The target was large ribosomal subunit protein uL23 from Chloroflexota.

Target sequence: MNPYQVVIRPIITEKSAIAAEQGQYTFLVDERANKVEIAEAVSYIFDVDVIKVRVQNRSPKFGRWGRKRVKRQSAQKKAIVTLPAGQRIEAFEGV

Starting nanobody (VHH) binder: QVQLVESGGGSVQAGGSLRLSCAASGSDFSFVYDGWYRQAPGKQRELVAAIWGDGFTIYADFVKGRFTISRDNAKNTVYLQMNSLKPEDTAVYYCKAVYFFGSGGRFFEAYWGQGTQVTVSS

In silico complex, binder last:
Amino acid sequence: MNPYQVVIRPIITEKSAIAAEQGQYTFLVDERANKVEIAEAVSYIFDVDVIKVRVQNRSPKFGRWGRKRVKRQSAQKKAIVTLPAGQRIEAFEGV
Amino acid sequence: QVQLVESGGGSVQAGGSLRLSCAASGSDFSFVYDGWYRQAPGKQRELVAAIWGDGFTIYADFVKGRFTISRDNAKNTVYLQMNSLKPEDTAVYYCKAVYFFGSGGRFFEAYWGQGTQVTVSS
């Protein structure tokens, strides 16, 4: 059984690294995760306060095979977590 | 409830290797995060390496390819292989683990190991 982890891993790209300089950190999260759970998870992992969580869903991609629509890509859910001034997540800076 | 058992610390000459282990007892949890941290006397604790539930890893800049973090999911054990050790790596090393408990209330718990001394002599 695939366990429910809430936060799966950080998403580290050029864009997210720039956002992290402004206290905004991007994570891949479970589709079922809500903002409260995401904030709680990040707080436990990094021992930080979370003041805002913004979620972004990515619709599954579907292709055509005969007359059927076939799923070509799994849905992905991203969360952008904002920390108060003076708090940072060191783990993002070491990547 | 979970107990973390750290092992593998000790004394070694510069250039040597050590393998730290952080083993979790118990079942009925989902692995979320494990981070190895270190604290030298008079310094703040700092992240060394971390591994996430899907196997994604992060290393501090000072590691420079000398250390490798890994996890054995069957044993619920995270390892830190430390090669090419330097005197400045001397510190107490701590394991921090975060788990999600899906049965019985759906909650997170964070656990810290008691620390293991690593001493690298020149």
């Amino acid at each position: 059984m695939n366990p429910y982890q809430v936060v799966i891993r950080p998403i580290i790209t050029e864009k997210s690294a720039i956002a992290a300089e402004q206290g905004q950190y991007t994570f891949l999260v479970d589709e079922r995760a809500n903002k409260v759970e995401i904030a709680e998870a990040v707080s436990y992992i990094f021992d930080v306060d979370v003041i805002k969580v913004r979620v972004q869903n990515r619709s599954p991609k579907f292709g055509r095979w005969g007359r059927k629509r076939v799923k070509r890509q799994s849905a992905q859910k991203k969360a952008i977590v904002t920390l108060p001034a003076g708090q940072r997540i060191e783990a993002f800076e070491g990547v | 409830q979970v107990q973390l058992v750290e092992s593998g610390g000790g004394s070694v000459q510069a250039g040597g290797s050590l393998r730290l282990s952080c083993a979790a007892s118990g079942s009925d949890f989902s692995f979320v995060y494990d981070g190895w941290y270190r604290q030298a006397p008079g310094k703040q604790r700092e992240l060394v390496a971390a591994i996430w539930g899907d196997g994604f890893t992060i290393y501090a800049d000072f590691v420079k390819g000398r250390f490798t973090i890994s996890r054995d999911n069957a044993k619920n054990t995270v390892y830190l292989q430390m090669n090419s050790l330097k005197p400045e790596d001397t510190a107490v090393y701590y394991c921090k683990a975060v788990y999600f408990f899906g049965s019985g209330g759906r909650f997170f718990e964070a656990y810290w190991g008691q620390g293991t001394q690593v001493t690298v002599s020149s």

All structures and effects on binding described here were predicted by computer rather than measured.

## Round 1: Phe56 and Phe108

Changing the binder's Phe56 to His and Phe108 to Leu likely made it a far looser binder than the starting design, which remained the reference. In CDR2, Phe56 had rested against target Arg9, Pro10 and Ile12, while in CDR3, Phe108 had covered target Val6 and the helix residues Glu40, Ala41 and Tyr44. The variant could not be placed reliably on the target. Reduced nonpolar contact at either site may have been responsible.

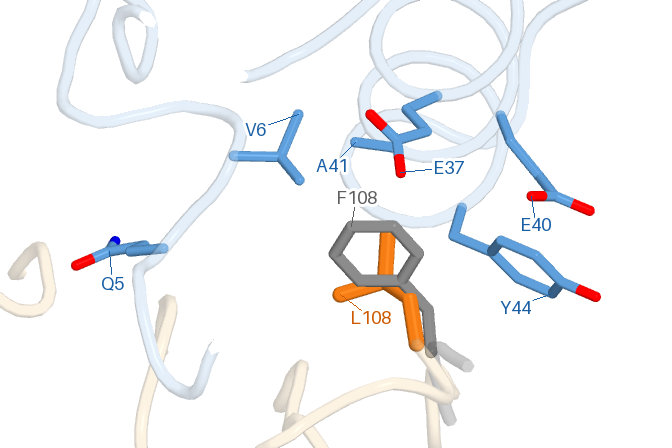
Binder Phe108 to Leu near target Val6, Ala41 and Tyr44, with the old side chain in gray, the new one in orange and target residues in blue. Each close-up shows one of several predicted models, with close polar atoms joined by dashes; the text follows the consensus of the predictions, so the two can differ.

## Round 2: Phe56 and Arg106

Introducing Phe56 to Pro and Arg106 to Leu into the binder sharply decreased its predicted affinity. In the reference, CDR3 Arg106 lay against target Tyr4 and formed a salt bridge with target Glu37. Leucine cannot supply that charge, and proline replaces an aromatic ring while constraining the CDR2 backbone. Either could explain why no dependable complex emerged, and neither was kept.

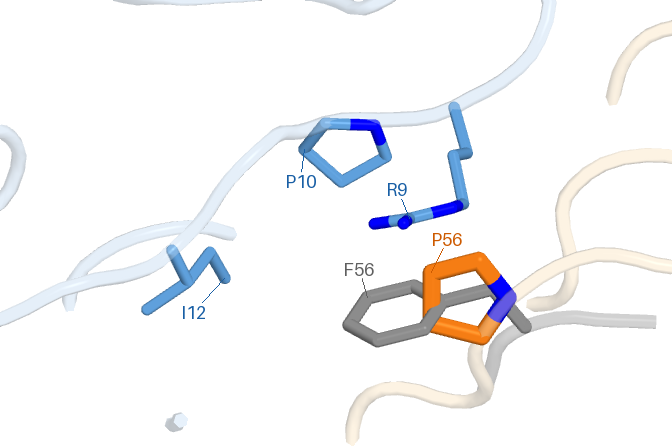
Binder Phe56 to Pro, overlaid on the reference pose beside target Arg9, Pro10 and Ile12.

## Round 3: Trp52 and Lys96

With binder Trp52 to Val and Lys96 to Leu, the modelled interaction lost much of the reference's strength, and the pair was dropped. Trp52 in CDR2 had spanned target Arg9 and Pro10 on a strand and Ile45 and Phe46 on a helix. Lys96 in CDR3 had hydrogen-bonded to the backbone of target Tyr44 and Ile45. The variant's position was uncertain, but valine probably lacked tryptophan's reach, and a leucine side chain cannot donate hydrogen bonds.

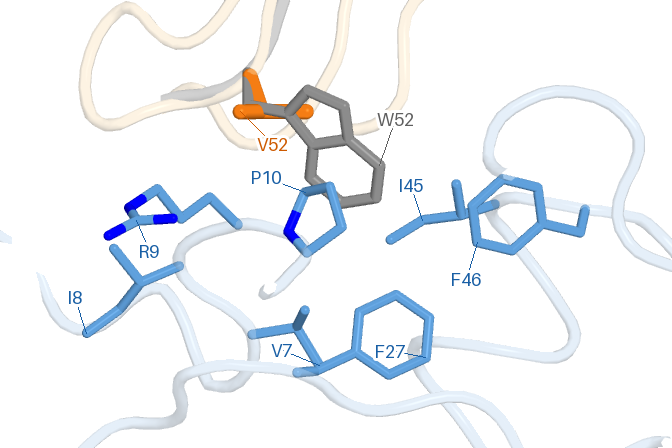
Binder Trp52 to Val, superimposed on the reference pose among target Arg9, Pro10, Ile45 and Phe46.

## Round 4: Asp54 and Phe108

Binder Asp54 to Asn with Phe108 to Arg was a probable severe impairment, so the reference stood. Asp54 in CDR2 had touched target Ile8 and formed a salt bridge with target Arg9. The changes neutralized that side chain and put a charge where the binder had met the largely nonpolar target patch of Val6, Ala41 and Tyr44. That charge may have been costly to bury, although there was no trustworthy structure to confirm it.

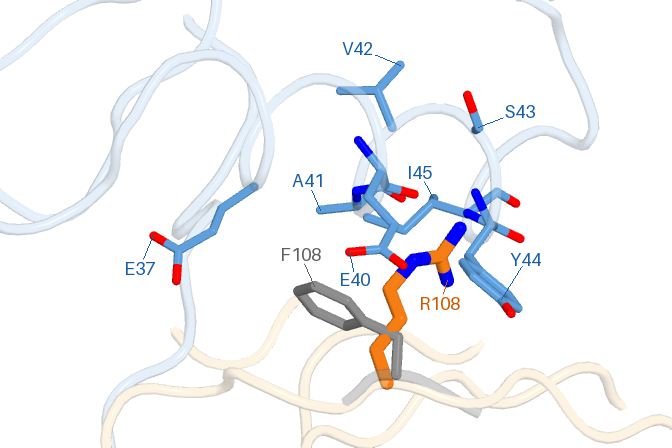
Binder Phe108 to Arg, laid onto the reference pose near target Glu40, Ala41 and Tyr44.

## Round 5: Ile58 and Phe108

Engineered into the reference, Ile58 to Val and Phe108 to Trp loosened predicted binding and were not retained. Val58 in CDR2 still met target Ala91 and also reached Val95. Trp108 stayed on target Val6, Ala41 and Tyr44 but left Glu40. Nearby, target Tyr44 lost its backbone hydrogen bond from binder Lys96 and its contact with binder Val98, while binder Asp54 stopped packing against target Arg9. The larger ring may have disturbed the fit around Tyr44.

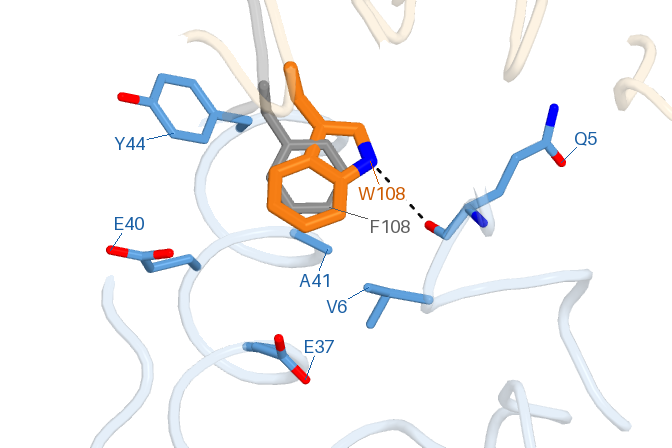
Binder Phe108 to Trp beside target Val6, Glu40, Ala41 and Tyr44.

## Round 6: Val32 and Ala110

In the binder variant with Val32 to Ala and Ala110 to Lys, predicted recognition of the target was far poorer. Val32 in CDR1 had leaned on target Ile45, whereas Ala110 in CDR3 had only grazed target Tyr44. Trimming a hydrophobic contact or adding a long charged side chain could each have hurt. No clear binding arrangement was found, and the reference stayed.

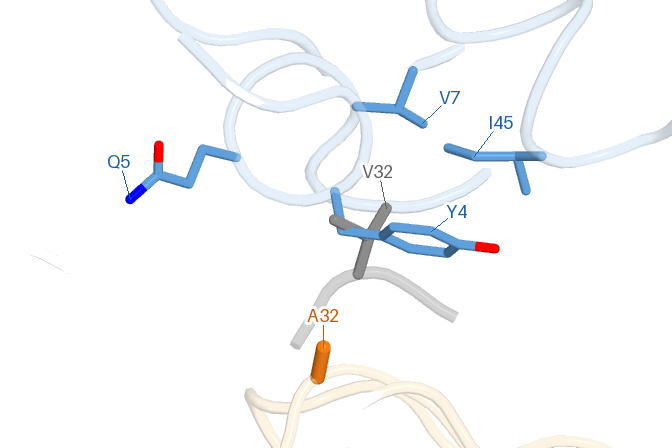
Binder Val32 to Ala near target Gln5, Val7 and Ile45.

## Round 7: Tyr59 and Lys96

Tyr59 to Ala and Lys96 to Arg likely made the nanobody a looser binder than the reference, and were set aside. Position 59 in CDR2 had no stable target contact before or after. Arg96 preserved the hydrogen bonds to the backbone of target Tyr44 and Ile45, and binder Asp61 gained a backbone hydrogen bond with target Gly94. However, binder Phe100 came off target Val6 and binder Phe108 off target Glu40, suggesting that poorer CDR3 packing outweighed the gain.

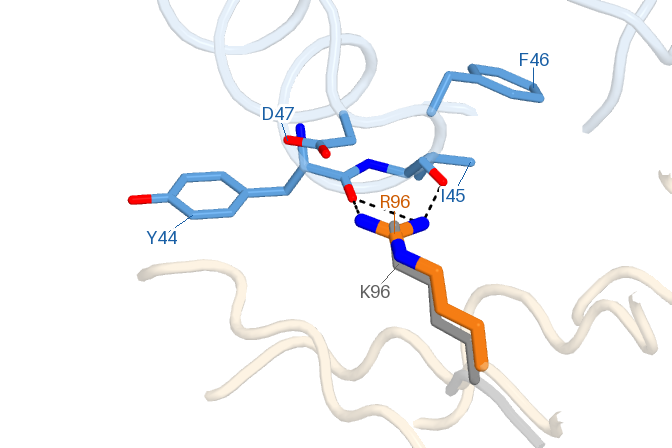
Binder Lys96 to Arg beside target Tyr44, Ile45 and Asp47.

## Round 8: Ser30 and Phe108

Introducing Ser30 to Thr and Phe108 to Ser into the binder greatly decreased its computed affinity, leaving the reference in place. Ser30 in CDR1 had only skimmed target Pro3 and Tyr4. The variant gave no credible complex. The likelier cause was at position 108, where a small polar serine could hardly cover target Val6, Ala41 and Tyr44, though the changes were not tested separately.

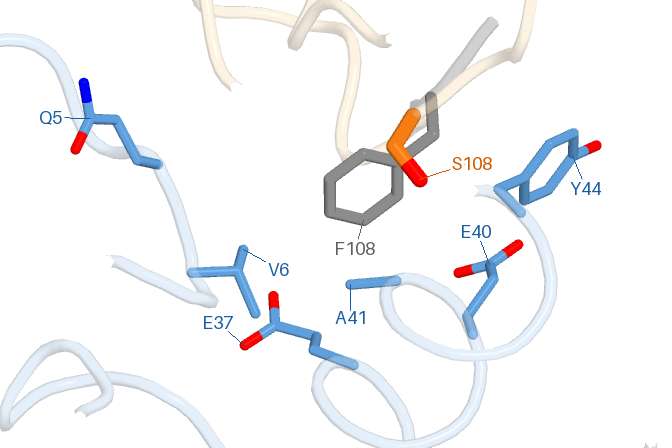
Binder Phe108 to Ser, overlaid on the reference pose near target Val6, Ala41 and Tyr44.

## Round 9: Gly53 and Ala110

The modelled interaction of the binder carrying Gly53 to Ala and Ala110 to Arg lost strength against the reference, and neither change was kept. Arg110 lay along target Tyr44, Ile45 and Asp47, hydrogen-bonding to the Tyr44 backbone and forming a salt bridge with Asp47. In CDR2, however, Ala53 lost glycine's faint contact with target Gln5 and Ile8. Binder Asp54 also stopped packing against target Ile8 and Arg9, and binder Val32 left target Ile45. The added methyl group may have displaced CDR2, costing more than arginine contributed.

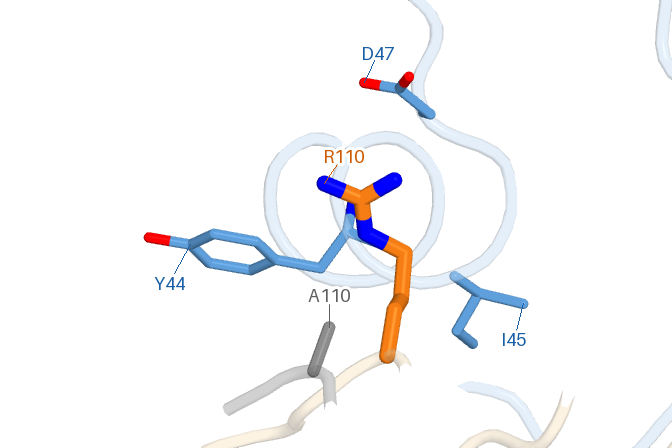
Binder Ala110 to Arg with target Tyr44, Ile45 and Asp47.

## Round 10: Phe31 and Ile58

Binder Phe31 to Leu with Ile58 to Tyr was a probable wash, and the reference was retained. In CDR1, the backbone hydrogen bond from position 31 to target Gln5 faded to a light touch. Tyr58 sat against target Ala91 as isoleucine had, while binder Phe56 lost target Ile12. These lost contacts apparently mattered little, or were offset.

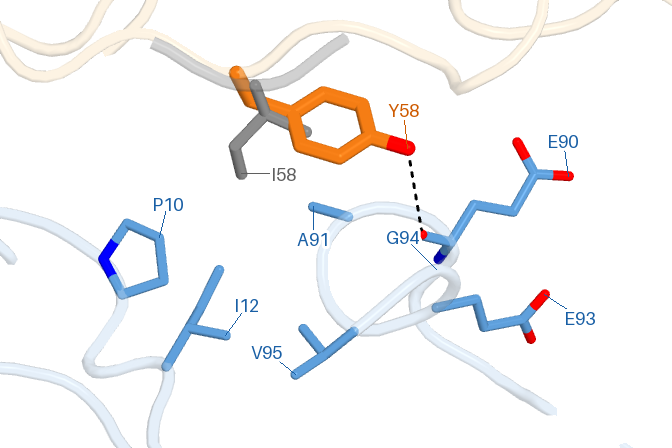
Binder Ile58 to Tyr near target Pro10, Ile12, Ala91 and Val95.

## Round 11: Val32 and Tyr33

Built into the reference, Val32 to Tyr and Tyr33 to Asn greatly loosened predicted binding and were discarded. Both original CDR1 residues had pressed against target Ile45. The variant had no well-defined position on the target. Extra bulk at position 32 or a short polar amide at position 33 plausibly spoiled the fit around that hydrophobic side chain.

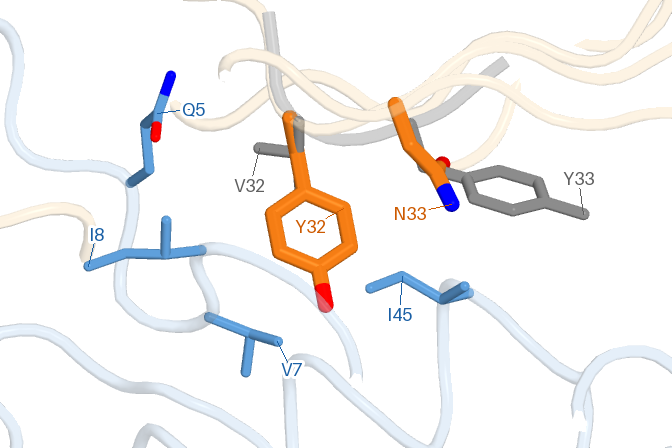
Binder Val32 to Tyr and Tyr33 to Asn, superimposed on the reference pose near target Gln5, Ile8 and Ile45.

## Round 12: Asp54 and Tyr59

With binder Asp54 to Asn and Tyr59 to Asp, computed recognition of the target was much poorer, and the reference held. Asparagine gave up the charge that had paired with target Arg9. Tyr59 had made no lasting target contact, so aspartate there might have acted indirectly, perhaps by unsettling CDR2. Without a reliable complex, the contacts could not establish the cause.

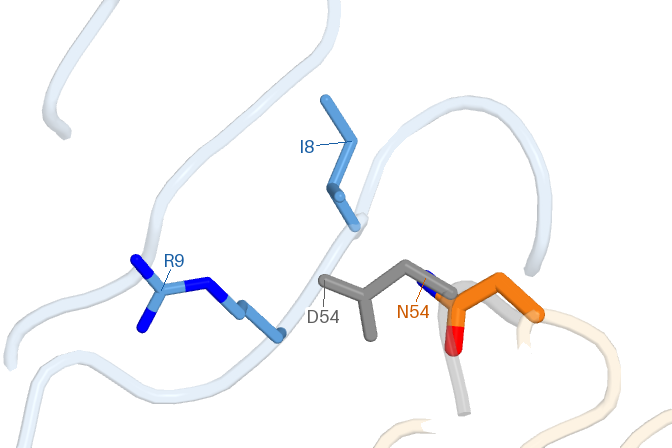
Binder Asp54 to Asn beside target Ile8 and Arg9.

## Round 13: Phe56 and Ala110

Phe56 to Met and Ala110 to Gly likely made the nanobody a looser binder, and were not carried forward. Met56 kept the contacts with target Arg9, Pro10 and Ile12, and Gly110 still brushed target Tyr44. The losses lay elsewhere in CDR3, where binder Val98, Phe100 and Phe108 parted from target Tyr44, Val6 and Glu40, respectively. Glycine's flexibility may have left that loop less well organized.

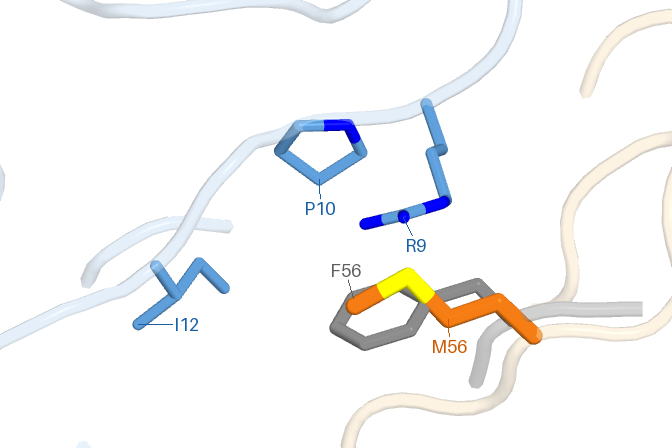
Binder Phe56 to Met with target Arg9, Pro10 and Ile12.

## Round 14: Val32 and Asp54

Introducing Val32 to Ile and Asp54 to Gln into the binder increased its predicted affinity, and this variant became the reference. Ile32 held on to target Ile45 and extended to Gln5. Gln54 stayed against target Ile8 and traded the Arg9 salt bridge for a hydrogen bond to Gln5, while binder Phe56 lost target Ile12.

Both side chains were a carbon larger and both now engaged target Gln5, so either could have supplied the gain. The salt bridge was evidently dispensable here. Asparagine in rounds 4 and 12 may have been too short to replace it, or the accompanying changes may have done the damage.

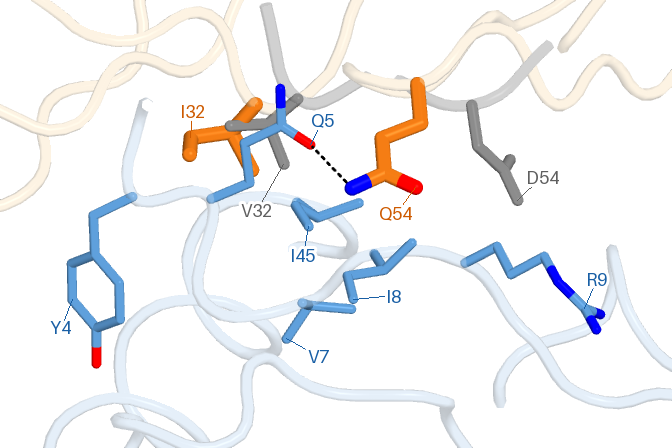
Binder Val32 to Ile and Asp54 to Gln among target Gln5, Ile8, Arg9 and Ile45.

## Round 15: Gly53 and Lys96

With binder Gly53 to Tyr and Lys96 to Ala, the modelled interaction lost a great deal of strength against the new reference, which stayed. In that reference, the Gly53 backbone hydrogen-bonded to target Gln5, and Lys96 paired with target Asp47 as well as bonding to the Tyr44 and Ile45 backbone. The variant found no convincing placement. Alanine could replace none of lysine's polar contacts, and tyrosine probably crowded a spot where CDR2 ran close to the target.

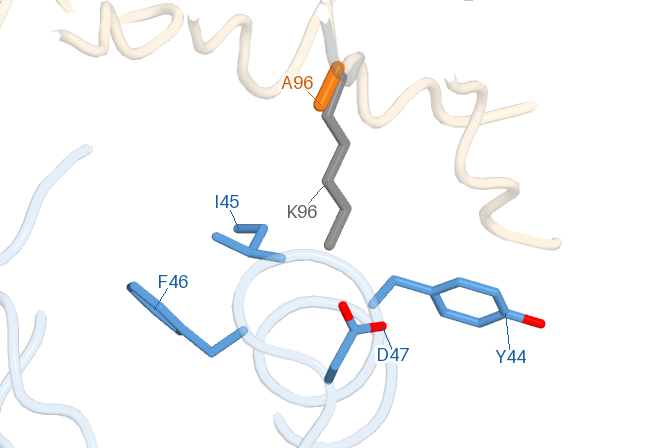
Binder Lys96 to Ala, laid onto the reference pose beside target Tyr44, Ile45 and Asp47.

## Round 16: Phe31 and Ile58

Binder Phe31 to Trp with Ile58 to Leu was a probable major impairment and was rejected. In the reference, Phe31 only grazed target Gln5 and Ile58 only grazed target Ala91, yet the variant could not be positioned with confidence. Such marginal contacts did not explain so large a drop.

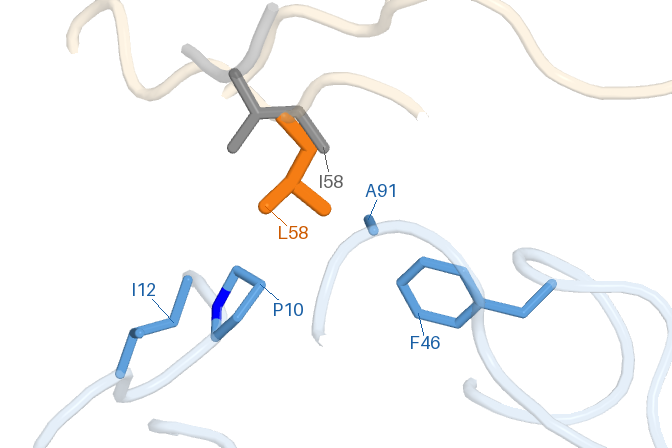
Binder Ile58 to Leu near target Pro10, Ile12, Phe46 and Ala91.

## Round 17: Phe31 and Phe108

Engineered into the reference, Phe31 to Val and Phe108 to Ile tightened predicted binding, and both were carried forward in a new reference. Val31 remained at the fringe of target Gln5. Ile108 kept phenylalanine's contacts with target Val6, Glu37, Ala41 and Tyr44, giving up Glu40. Binder Ala110 settled onto target Tyr44, and binder Ile32 shifted from target Ile45 to Val6.

A compact hydrophobic residue at position 108 may have let the loops sit closer. Leucine had fared badly in round 1, however, so side-chain branching or the other differences between those variants presumably mattered too.

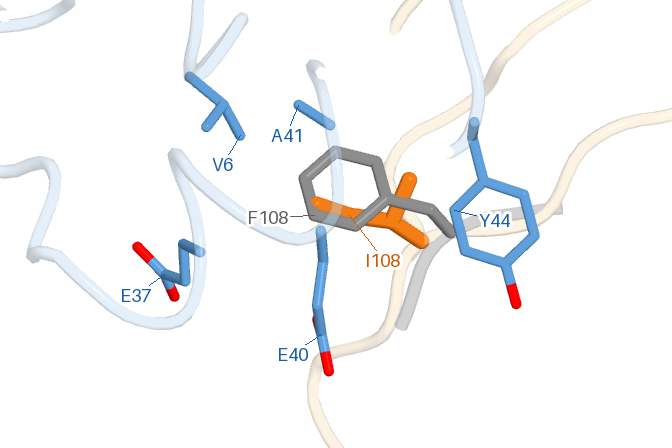
Binder Phe108 to Ile among target Val6, Glu37, Ala41 and Tyr44.

## Round 18: Val31 and Tyr33

In the binder variant with Val31 to Tyr and Tyr33 to Ile, predicted recognition of the target was far poorer, and the reference was kept. Val31 had scarcely met target Gln5, while Tyr33 had rested on target Ile45. As in round 11, a variant lacking Tyr33 gave no dependable complex. This suggested that its ring mattered, although both variants also placed a bulky tyrosine nearby.

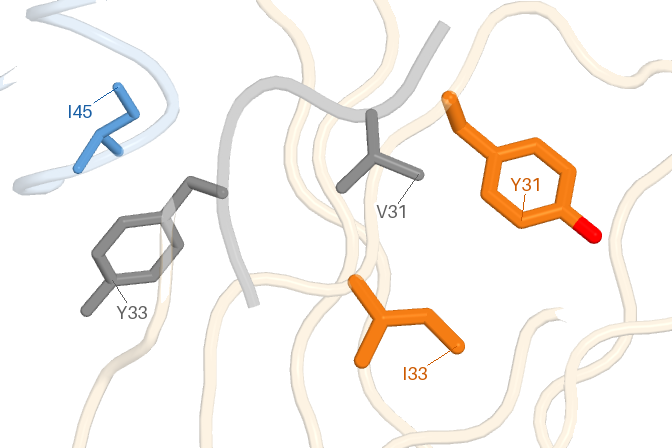
Binder Val31 to Tyr and Tyr33 to Ile, overlaid on the reference pose with target Ile45.

## Final design

The best design was the round 17 variant, predicted to bind far better than the start. It carried Phe31 to Val, Val32 to Ile, Asp54 to Gln and Phe108 to Ile, and its interface was modelled with confidence.

Final sequence: QVQLVESGGGSVQAGGSLRLSCAASGSDFSVIYDGWYRQAPGKQRELVAAIWGQGFTIYADFVKGRFTISRDNAKNTVYLQMNSLKPEDTAVYYCKAVYFFGSGGRFIEAYWGQGTQVTVSS

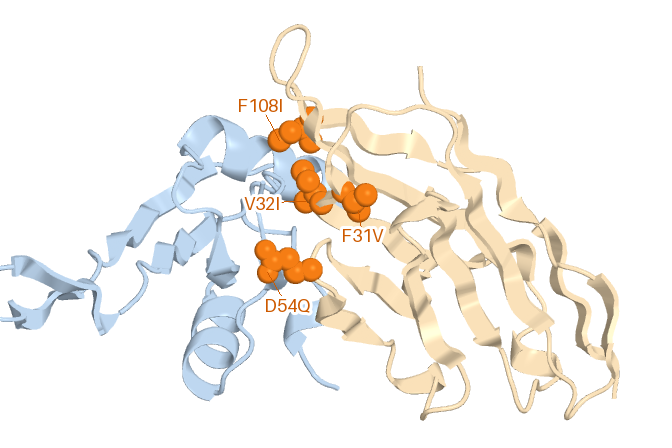
The whole final complex, with the target in pale blue, the binder in pale orange and side chains that differ from the start as orange spheres.

## What the target wanted from a binder

The predictions favored hydrophobic coverage of the target's Tyr4 to Pro10 stretch and the helix bearing Ala41, Tyr44, Ile45 and Phe46. The binder supplied this with aromatic Tyr33, Trp52, Phe56 and Phe100, and branched aliphatic Ile32, Val98 and Ile108. Polar contacts surrounded them: binder Gln54 and the Gly53 backbone bonded to target Gln5, binder Lys96 to the backbone of target Tyr44 and Ile45, and binder Arg106 paired with target Glu37.

The predictions disfavored variants that replaced binder Tyr33, Trp52, Phe56 or Lys96, enlarged Gly53, or put serine, arginine or tryptophan at position 108. Position 110 did best as alanine, even though arginine added contacts there. Similar residues were not safely interchangeable, since variants with Asn54 or Leu108 fared badly while those with Gln54 or Ile108 advanced. Because every change came paired, these preferences remained inferences. Overall, the predictions favored modest reshaping near target Gln5 and Val6 that left the CDR3 contacts around target Tyr44 intact.